Side-chain swaps in a minibinder against a nuclear transport factor 2 family protein

The target is a nuclear transport factor 2 family protein from Phycisphaeraceae.

Target sequence: MIGALKDGRFVEGMEEFYADDVINEEPTGARTEGKATLIENEKQVIANVATYHGIDIKSFGVGSDDGNGNGVTFAEYKLTIDMKDGSRFNPDQVQVTRWEAGKAKHVTFYYNPQY

Starting binder sequence: GSSSSSSFIERLIKMLMNIIQMLPKIAEGDDDDDEKKEKTLKKVEKKLEKALEKVDEFREKNEGSSSAILLFALFMIELMLENARDDLEELEEQ

Here is the predicted structure of the unmutated complex.
Amino acid sequence: MIGALKDGRFVEGMEEFYADDVINEEPTGARTEGKATLIENEKQVIANVATYHGIDIKSFGVGSDDGNGNGVTFAEYKLTIDMKDGSRFNPDQVQVTRWEAGKAKHVTFYYNPQY
Amino acid sequence: GSSSSSSFIERLIKMLMNIIQMLPKIAEGDDDDDEKKEKTLKKVEKKLEKALEKVDEFREKNEGSSSAILLFALFMIELMLENARDDLEELEEQ
């Protein structure tokens, strides 16, 4: 339910795992630098959510992991959200995360942006 | 990497997907609804508790920056578990 968004679980994840200088790239062409900016943007998205229906994680892959917190991961999931304007955001997506020293340094999302 | 820690995470995700797929079927009901629904809800609740225990055990064993990739996978799995628990609580209140 919105409880996970309301309790800031996605923001908690950003706080715990993102490097301060993380880069986030969306298939819309949006590119954002910095954890603080990304968290502020996420809070504004959450403010426009009417209903969070949940997340279905379909697959999680480790492309590389050197045991020292450096590597690449692939998370395939579907996040389903109804927005206050009546639209629904629920694409199947892949999140590619590039890790350096135990922090996400580059996060790229792949989904169909034509919703 | 495909046969190591990622294999463990994938098995945990599959277990959780199976648990979550049971919830809509419980909501649909069938001919012997009340007793069968109660028994199925108990089974789902027990499986969720077991999954939560496995996540807690894995997290306790894997603290630190060298485990960040696995801890991130567990964080995502926790998001699924929390939603499933909320859904189960709603079904039990019906």

All structures and effects on binding described here are computed, resting on a prediction model's judgment of the interface and not on measurement.

The first variant has alanine in place of Met17 and serine in place of Gln21 on the binder's helix 1, and lysine in place of Leu71 on helix 3. Met17 lies against target Lys58 and Leu71 against target Phe17, while Gln21 has no stable partner. The variant is predicted to bind better and becomes the best design so far. Lys71 still rests on target Phe17, and neither small residue makes a lasting contact, so the contacts leave the gain unexplained.

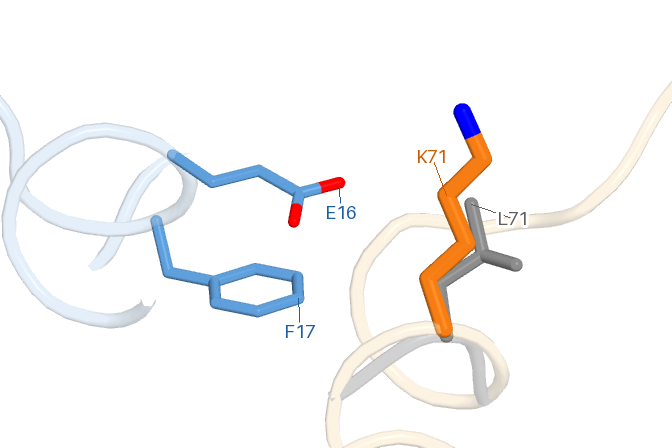
Lysine (orange) in place of Leu71 (gray), with target Glu16 and Phe17 in blue. Throughout, dashed lines are the polar contacts of just the one model drawn; some don't hold up in repeat predictions, and the text doesn't count them.

The next variant adds glutamate in place of Lys14, Asn83 and Asp86, and methionine in place of Leu70. On helix 3, Asn83 touches target Gly54 and Asp86 pairs with target Lys6; the other two lack regular contacts. The result is a predicted gain, and the swaps are kept. Glu86 retains the salt bridge, and Glu83 hydrogen-bonds to target Tyr52 while lying against target Gly54 and Ile55. On helix 1, binder Glu10 gains a hydrogen bond to the backbone of target Val62. These bonds plausibly help, though no swap is isolated.

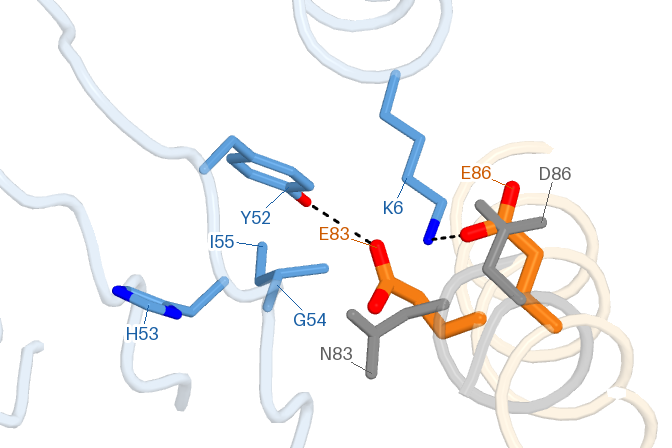
Glutamate in place of Asn83 and Asp86, with target Lys6, Tyr52, Gly54 and Ile55.

Valine in place of Ser67 and Lys71 comes with leucine in place of Ala68 and aspartate in place of Glu78. Loop residue Ser67 grazes target Asp65, Ala68 sits against target Trp99 and Gly102, Lys71 meets target Phe17, and Glu78 pairs with target Arg9. This variant underperforms badly in silico and is dropped. No reliable binding mode emerges; leucine may be too bulky for the alanine's site, but that is conjecture.

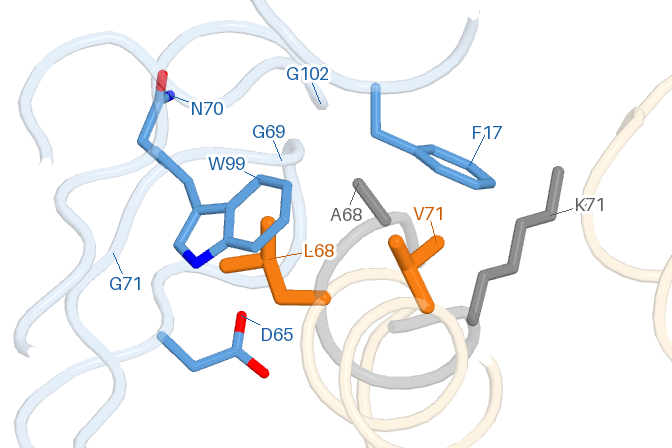
Leucine in place of Ala68 and valine in place of Lys71, with target Phe17, Trp99 and Gly102.

Another variant has aspartate in place of Glu10, valine in place of Ile69, leucine in place of Met76 and arginine in place of Leu79. Glu10 bonds to target Val62, Ile69 nestles among target Val62, Asp65, Gly71, Thr73 and Trp99, Met76 covers target Ile57, Phe60 and Ala75, and Leu79 touches target Arg9. The predicted loss is large. The binder shifts, Val69 no longer reaches target Trp99, and Leu76 misses target Ala75. Arg79 pairs with target Glu12 but approaches the like-charged target Arg9. Thinner packing and repulsion may both contribute.

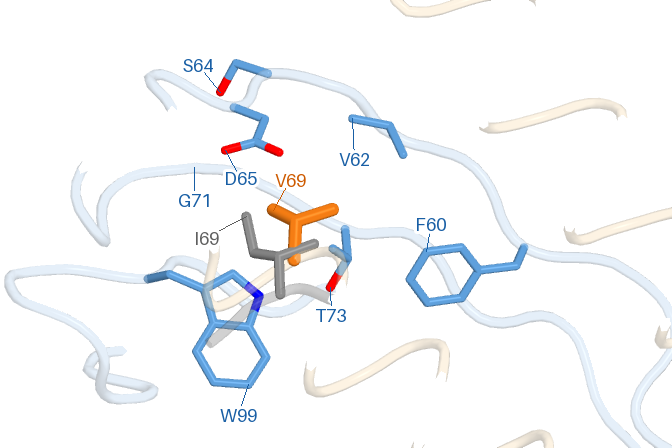
Valine in place of Ile69, with target Phe60, Val62, Asp65, Thr73 and Trp99.

Next come isoleucine in place of Glu10, proline in place of Ala68 and aspartate in place of Glu83. The glutamates hydrogen-bond to target Val62 and Tyr52 respectively, and Ala68 adjoins target Trp99. The combination is computed to be strongly unfavorable. Pro68 keeps the alanine's contacts, and Asp83 holds target Tyr52 while pairing with target Lys6. Ile10, whose side chain cannot hydrogen-bond, only brushes target Phe60, and binder Ser6 and Ile13 lose some packing, suggesting a loosened helix 1.

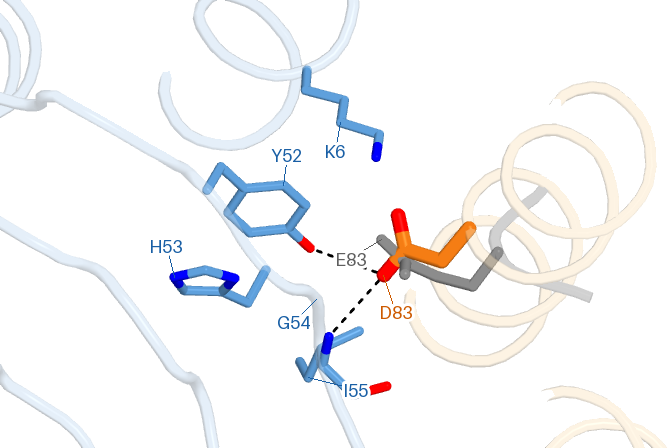
Aspartate in place of Glu83, with target Lys6, Tyr52 and Ile55.

Proline in place of Ala68 is also tried with glutamine in place of Glu10 and lysine in place of Glu45. Ala68 borders target Trp99 and Gly102, Glu10 engages target Gly61 and Val62, and Glu45 on helix 2 has no target partner. This variant is predicted to bind worse. Pro68 adds contact with target Gly69, while Gln10 bonds to the backbone of target Lys58 and Phe60, apparently an imperfect substitute for the original bond.

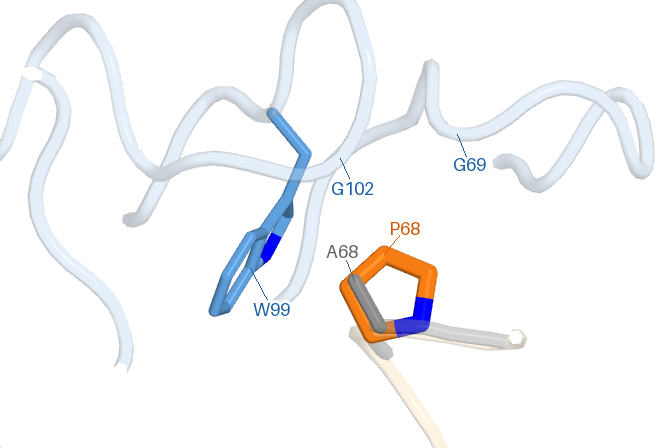
Proline in place of Ala68, with target Gly69, Trp99 and Gly102.

The following variant has arginine in place of Ser6, methionine in place of Lys71, asparagine in place of Glu78 and alanine in place of Leu79. Ser6 touches target Val62, Lys71 target Phe17, and the other two target Arg9. A large predicted loss follows. The binder repositions, with Met71 by target Trp99, Asn78 bonded to target Glu16 and Ala79 on target Phe10. Binder Glu10 loses its backbone bond, and the new contacts seem not to compensate for the rearrangement.

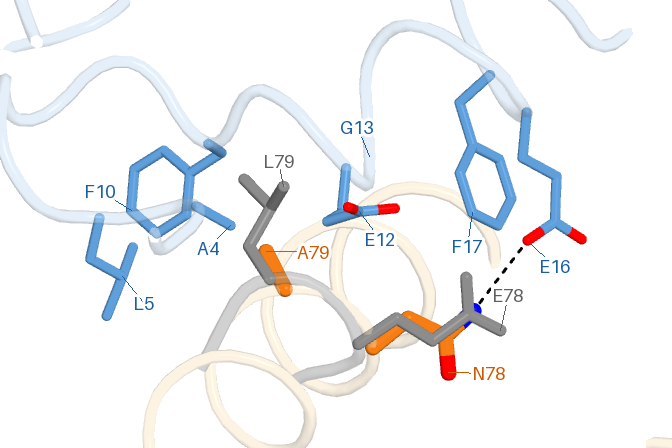
Alanine in place of Leu79 and asparagine in place of Glu78, with the old binder overlaid on the new pose near target Phe10, Glu16 and Phe17.

Within helix 3, aspartate in place of Met70 joins tyrosine in place of Phe72 and glutamate in place of Leu79. Met70 skims target Val62 and Asp65, Phe72 sits among target Phe17, Phe60 and Trp99, and Leu79 meets target Arg9. The set is predicted to be neutral and is not adopted. Tyr72 preserves the aromatic packing and hydrogen-bonds to target Gln95, perhaps offsetting the weakened contacts at binder positions 70 and 79.

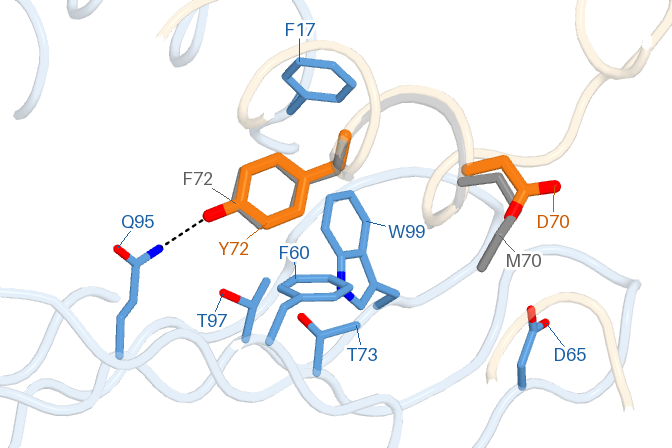
Tyrosine in place of Phe72 and aspartate in place of Met70, with target Phe17, Phe60, Gln95 and Trp99.

Glutamine in place of Glu10 and valine in place of Ile69 return, with lysine in place of Leu79 and arginine in place of Glu83. The old residues' partners include target Val62, Trp99, Arg9 and Tyr52, respectively. The variant underperforms in silico. Arg83 pairs with target Asp56 but gives up target Tyr52, Val69 again falls short of target Trp99, and Gln10 bonds elsewhere along the strand. Any of these could account for the loss.

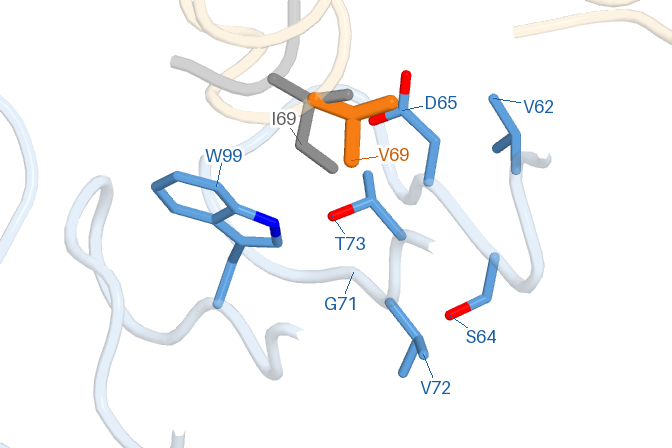
Valine in place of Ile69, with target Val62, Asp65, Gly71, Thr73 and Trp99.

Leucine in place of Ala17 and alanine in place of Ser21 accompany tryptophan in place of Phe75 and aspartate in place of Glu83. In the best design so far, Ala17 touches target Lys58, Ser21 is free, Phe75 covers target Arg9, Gly13 and Phe17, and Glu83 bonds to target Tyr52. Together the swaps are predicted to be deleterious. Trp75 reaches target Phe10 and Asp83 retains the tyrosine bond, but Leu17 makes only glancing contact and binder Ser6 and Glu10 leave target Val62. The cost may lie in helix 1.

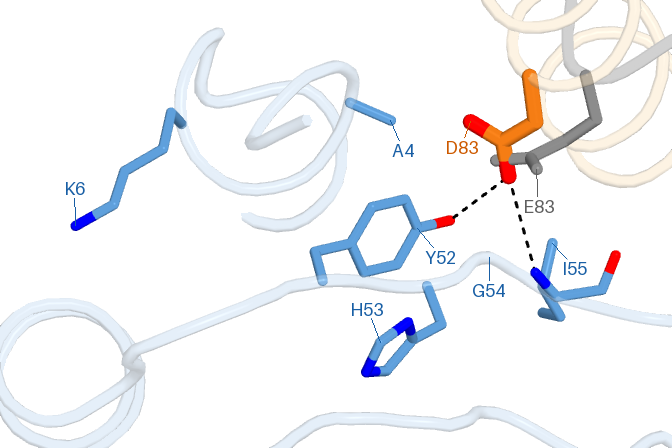
Aspartate in place of Glu83, with target Tyr52, Gly54 and Ile55.

Another helix 3 variant has threonine in place of Ala68, glycine in place of Met76, methionine in place of Leu79 and isoleucine in place of Met80. Ala68 meets target Trp99, Leu79 target Arg9, and both methionines target Ile57, with Met76 also on target Phe60 and Ala75. It is predicted to bind far worse, and its placement is uncertain. Glycine is a reasonable suspect, since it removes a hydrophobic side chain and tends to destabilize helices.

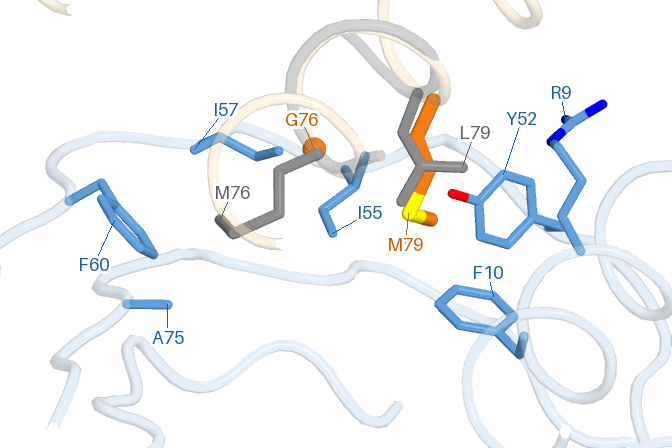
Methionine in place of Leu79 and glycine in place of Met76, with target Arg9, Ile57, Phe60 and Ala75.

Glutamate in place of Ser67 is combined with valine in place of Met80 and tyrosine in place of Glu86. Ser67 lightly touches target Asp65, Met80 rests on target Ile57, and Glu86 pairs with target Lys6. The outcome is computed to be highly unfavorable. Val80 keeps its partner, but the salt bridge disappears and the binder moves, releasing Glu10 from the target backbone. Repulsion between Glu67 and target Asp65 may encourage the shift.

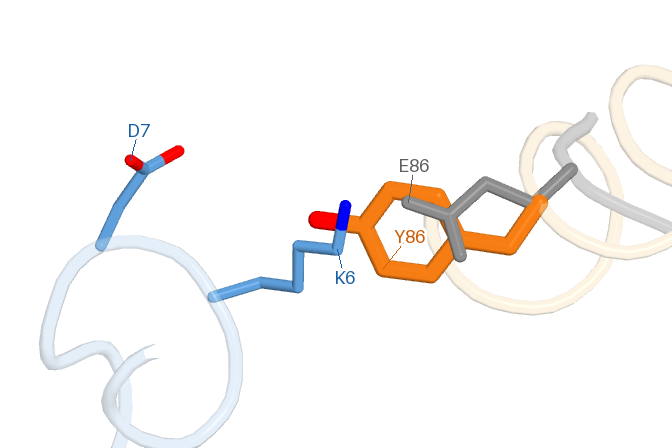
Tyrosine in place of Glu86, with target Lys6 and Asp7.

Tryptophan in place of Phe75 now appears with asparagine in place of Ser67 and aspartate in place of Glu78. Phe75 lies across target Arg9, Gly13 and Phe17, Ser67 scarcely reaches target Asp65, and Glu78 forms a salt bridge with target Arg9. This variant outperforms the best design so far in silico and replaces it. Asn67 hydrogen-bonds to target Asp65, Trp75 spreads over target Phe10, Gly13 and Phe17, and binder Leu79 moves onto target Ile55. The larger ring and new bond may together outweigh the salt bridge that the shorter Asp78 gives up.

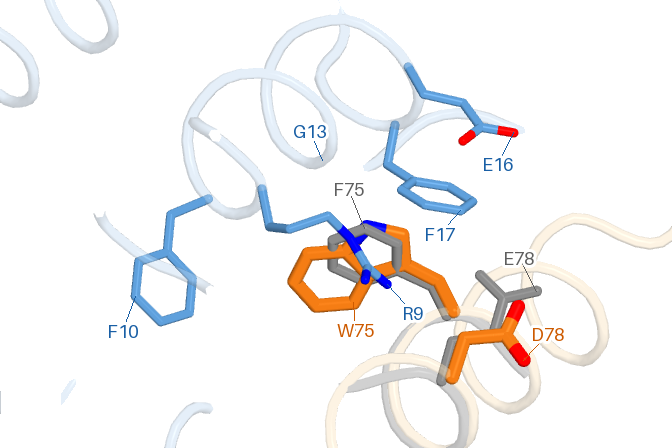
Tryptophan in place of Phe75 and aspartate in place of Glu78, with target Arg9, Phe10, Gly13 and Phe17.

On this new background come glycine in place of Ala17, lysine in place of Ala68 and proline in place of Ala73. Ala17 touches target Lys58, Ala68 target Trp99 and Gly102, and Ala73 target Phe60. The swaps are predicted to be severely deleterious. Pro73 keeps its contact, but Gly17 has none, Lys68 loses target Trp99, and binder Glu10 loses its backbone bond. Glycine and proline probably weaken their helices, and lysine may fit poorly.

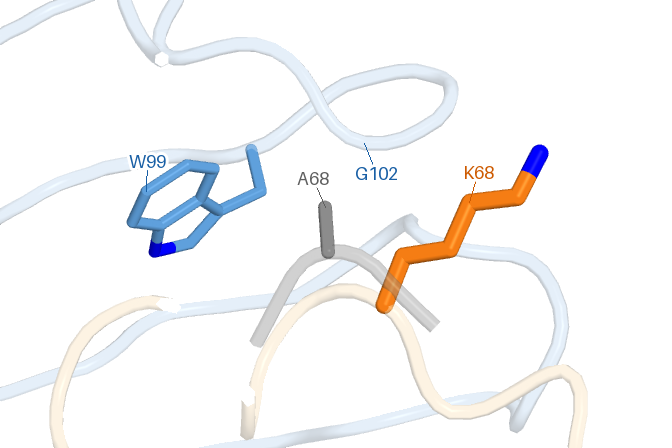
Lysine in place of Ala68, with target Trp99 and Gly102.

Leucine in place of Ser3, a loop residue without target contacts, joins proline in place of Ala68 and tyrosine in place of Phe72, both neighbors of target Trp99. Predicted binding is essentially unchanged, so none is kept. Leu3 stays unengaged, Pro68 adds target Gly69, and Tyr72 again bonds to target Gln95. Proline seems tolerable near the start of helix 3, suggesting that its companion swaps drove the earlier losses.

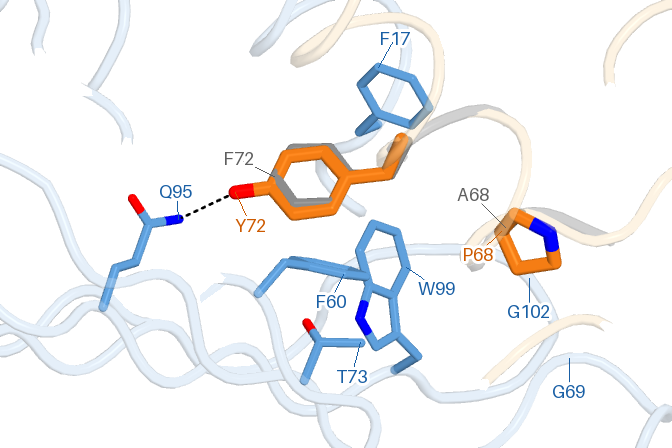
Tyrosine in place of Phe72 and proline in place of Ala68, with target Phe60, Gly69, Gln95 and Trp99.

A further variant has lysine in place of Glu10, leucine in place of Ile69, arginine in place of Phe72 and methionine in place of Glu86. Glu10 and Ile69 both contact target Val62, Phe72 occupies the target's aromatic cluster, and Glu86 now grazes target Met1 and Gly3. The result is a predicted loss. Met86 settles on target Met1, but Lys10 and Leu69 miss target Val62. Arg72 keeps the aromatic neighbors, probably at the cost of partly burying a charge.

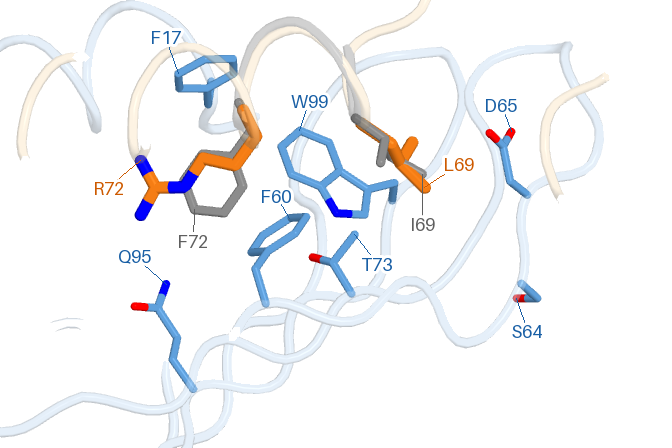
Leucine in place of Ile69 and arginine in place of Phe72, with target Phe17, Phe60, Thr73 and Trp99.

Arginine in place of Lys71 is tried with asparagine in place of Asp87 and aspartate in place of Glu90. Lys71 leans on target Phe17, while Asp87 and, faintly, Glu90 touch target Met1. The variant is computed to be neutral and is set aside. Arg71 keeps the packing and adds a salt bridge to target Glu16, while the other two leave target Met1. These effects may cancel or simply matter little.

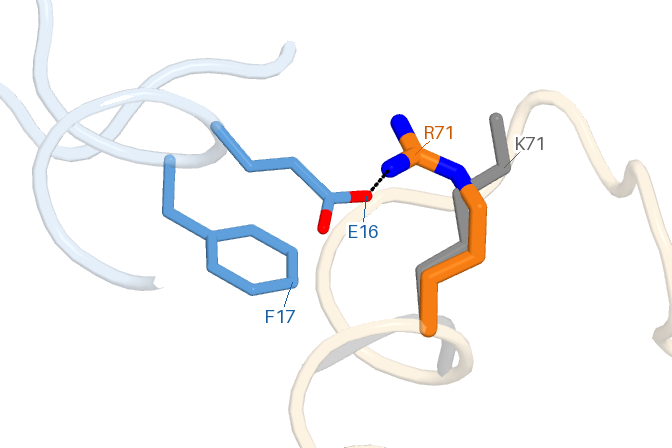
Arginine in place of Lys71, with target Glu16 and Phe17.

Threonine in place of Ile9 and leucine in place of Ile69 come with glutamate in place of Ala17 and Asp78. Ile9 rests on target Phe60, Ile69 spans target Val62 and Trp99, Ala17 meets target Lys58, and Asp78 brushes target Arg9. Binding is predicted to be much worse. Glu78 restores the salt bridge, but Thr9 and Glu17 disengage, Leu69 again misses target Val62, and the binder shifts. Lost packing likely outweighs the recovered charge pair.

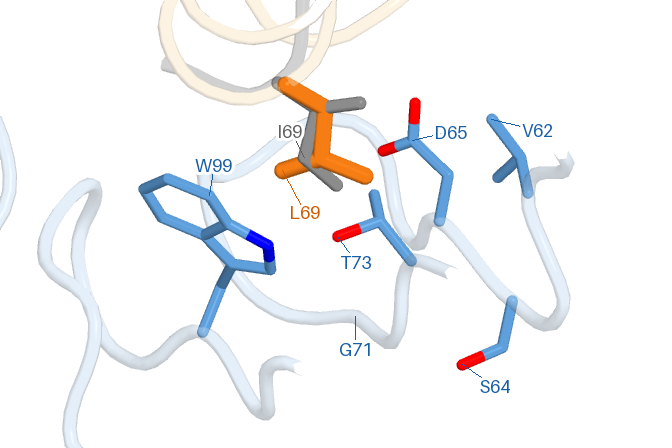
Leucine in place of Ile69, with target Val62, Asp65, Thr73 and Trp99.

Proline in place of Glu63 is combined with leucine in place of Lys71, glutamate in place of Asp78 and asparagine in place of Glu83. Loop residue Glu63 has no target partner, Lys71 touches target Phe17, Asp78 skims target Arg9, and Glu83 bonds to target Tyr52 and the backbone of target Ile55. The variant underperforms by a wide margin in silico. Leu71 keeps its contact, but Pro63 and Glu78 have none, and Asn83 merely rests on target Gly54. Lost hydrogen bonds there and at binder Glu10 are a plausible cause, though the proline may also contribute.

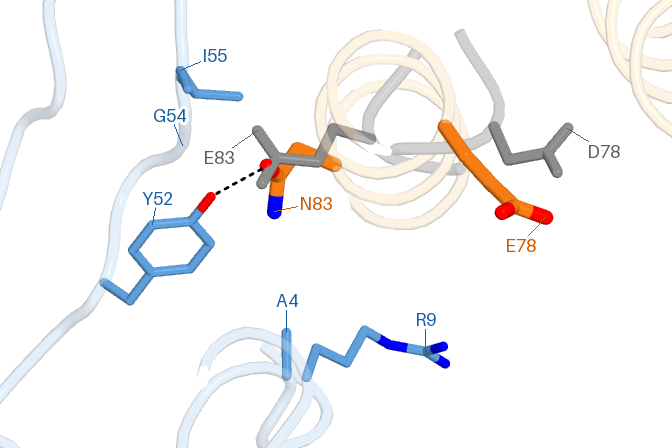
Asparagine in place of Glu83 and glutamate in place of Asp78, with target Arg9, Tyr52, Gly54 and Ile55.

The best design overall is the one that introduces Asn67, Trp75 and Asp78, carrying forward Glu14, Ala17, Ser21, Met70, Lys71, Glu83 and Glu86. It has a confidently modelled interface and is predicted to bind far better than the starting design.

Final binder sequence: GSSSSSSFIERLIEMLANIISMLPKIAEGDDDDDEKKEKTLKKVEKKLEKALEKVDEFREKNEGSSNAIMKFALWMIDLMLEEAREDLEELEEQ

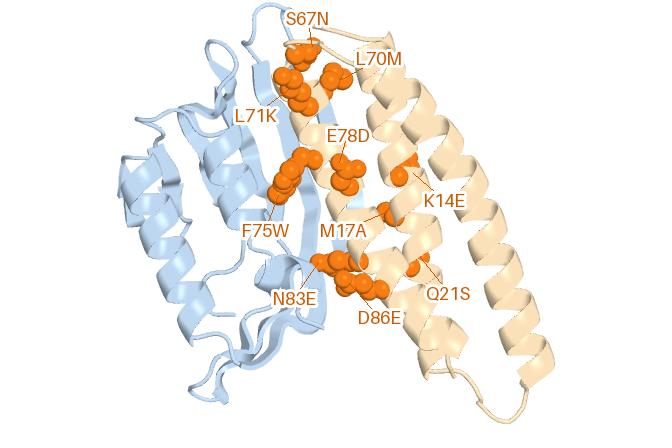
The final complex, with the target in pale blue, the binder in pale orange and side chains that differ from the start as orange spheres.

The predictions favor a hydrophobic face on binder helix 3. Ile69 reaches both target Val62 and Trp99, which neither valine nor leucine manages. Position 72 suits phenylalanine or tyrosine amid target Phe17, Phe60 and Trp99, position 75 suits a large aromatic ring over target Gly13, and Met76 and Met80 cover target Ile57. Position 68 is best kept compact, as alanine or proline. On helix 1, Ile9 and Ile13 complete the packing around target Phe60.

Around this core, the predictions favor hydrogen bonds from binder Glu10 to the backbone of target Val62, from Asn67 to target Asp65, and from Glu83 to target Tyr52 and the backbone of target Ile55. Salt bridges at binder positions 71 and 78 appear optional. The predictions disfavor variants that dislodge Glu10, shrink or charge the hydrophobic core, put a long side chain at position 68, or place glycine or proline in mid-helix. Because the swaps come in groups, each of these preferences remains an inference.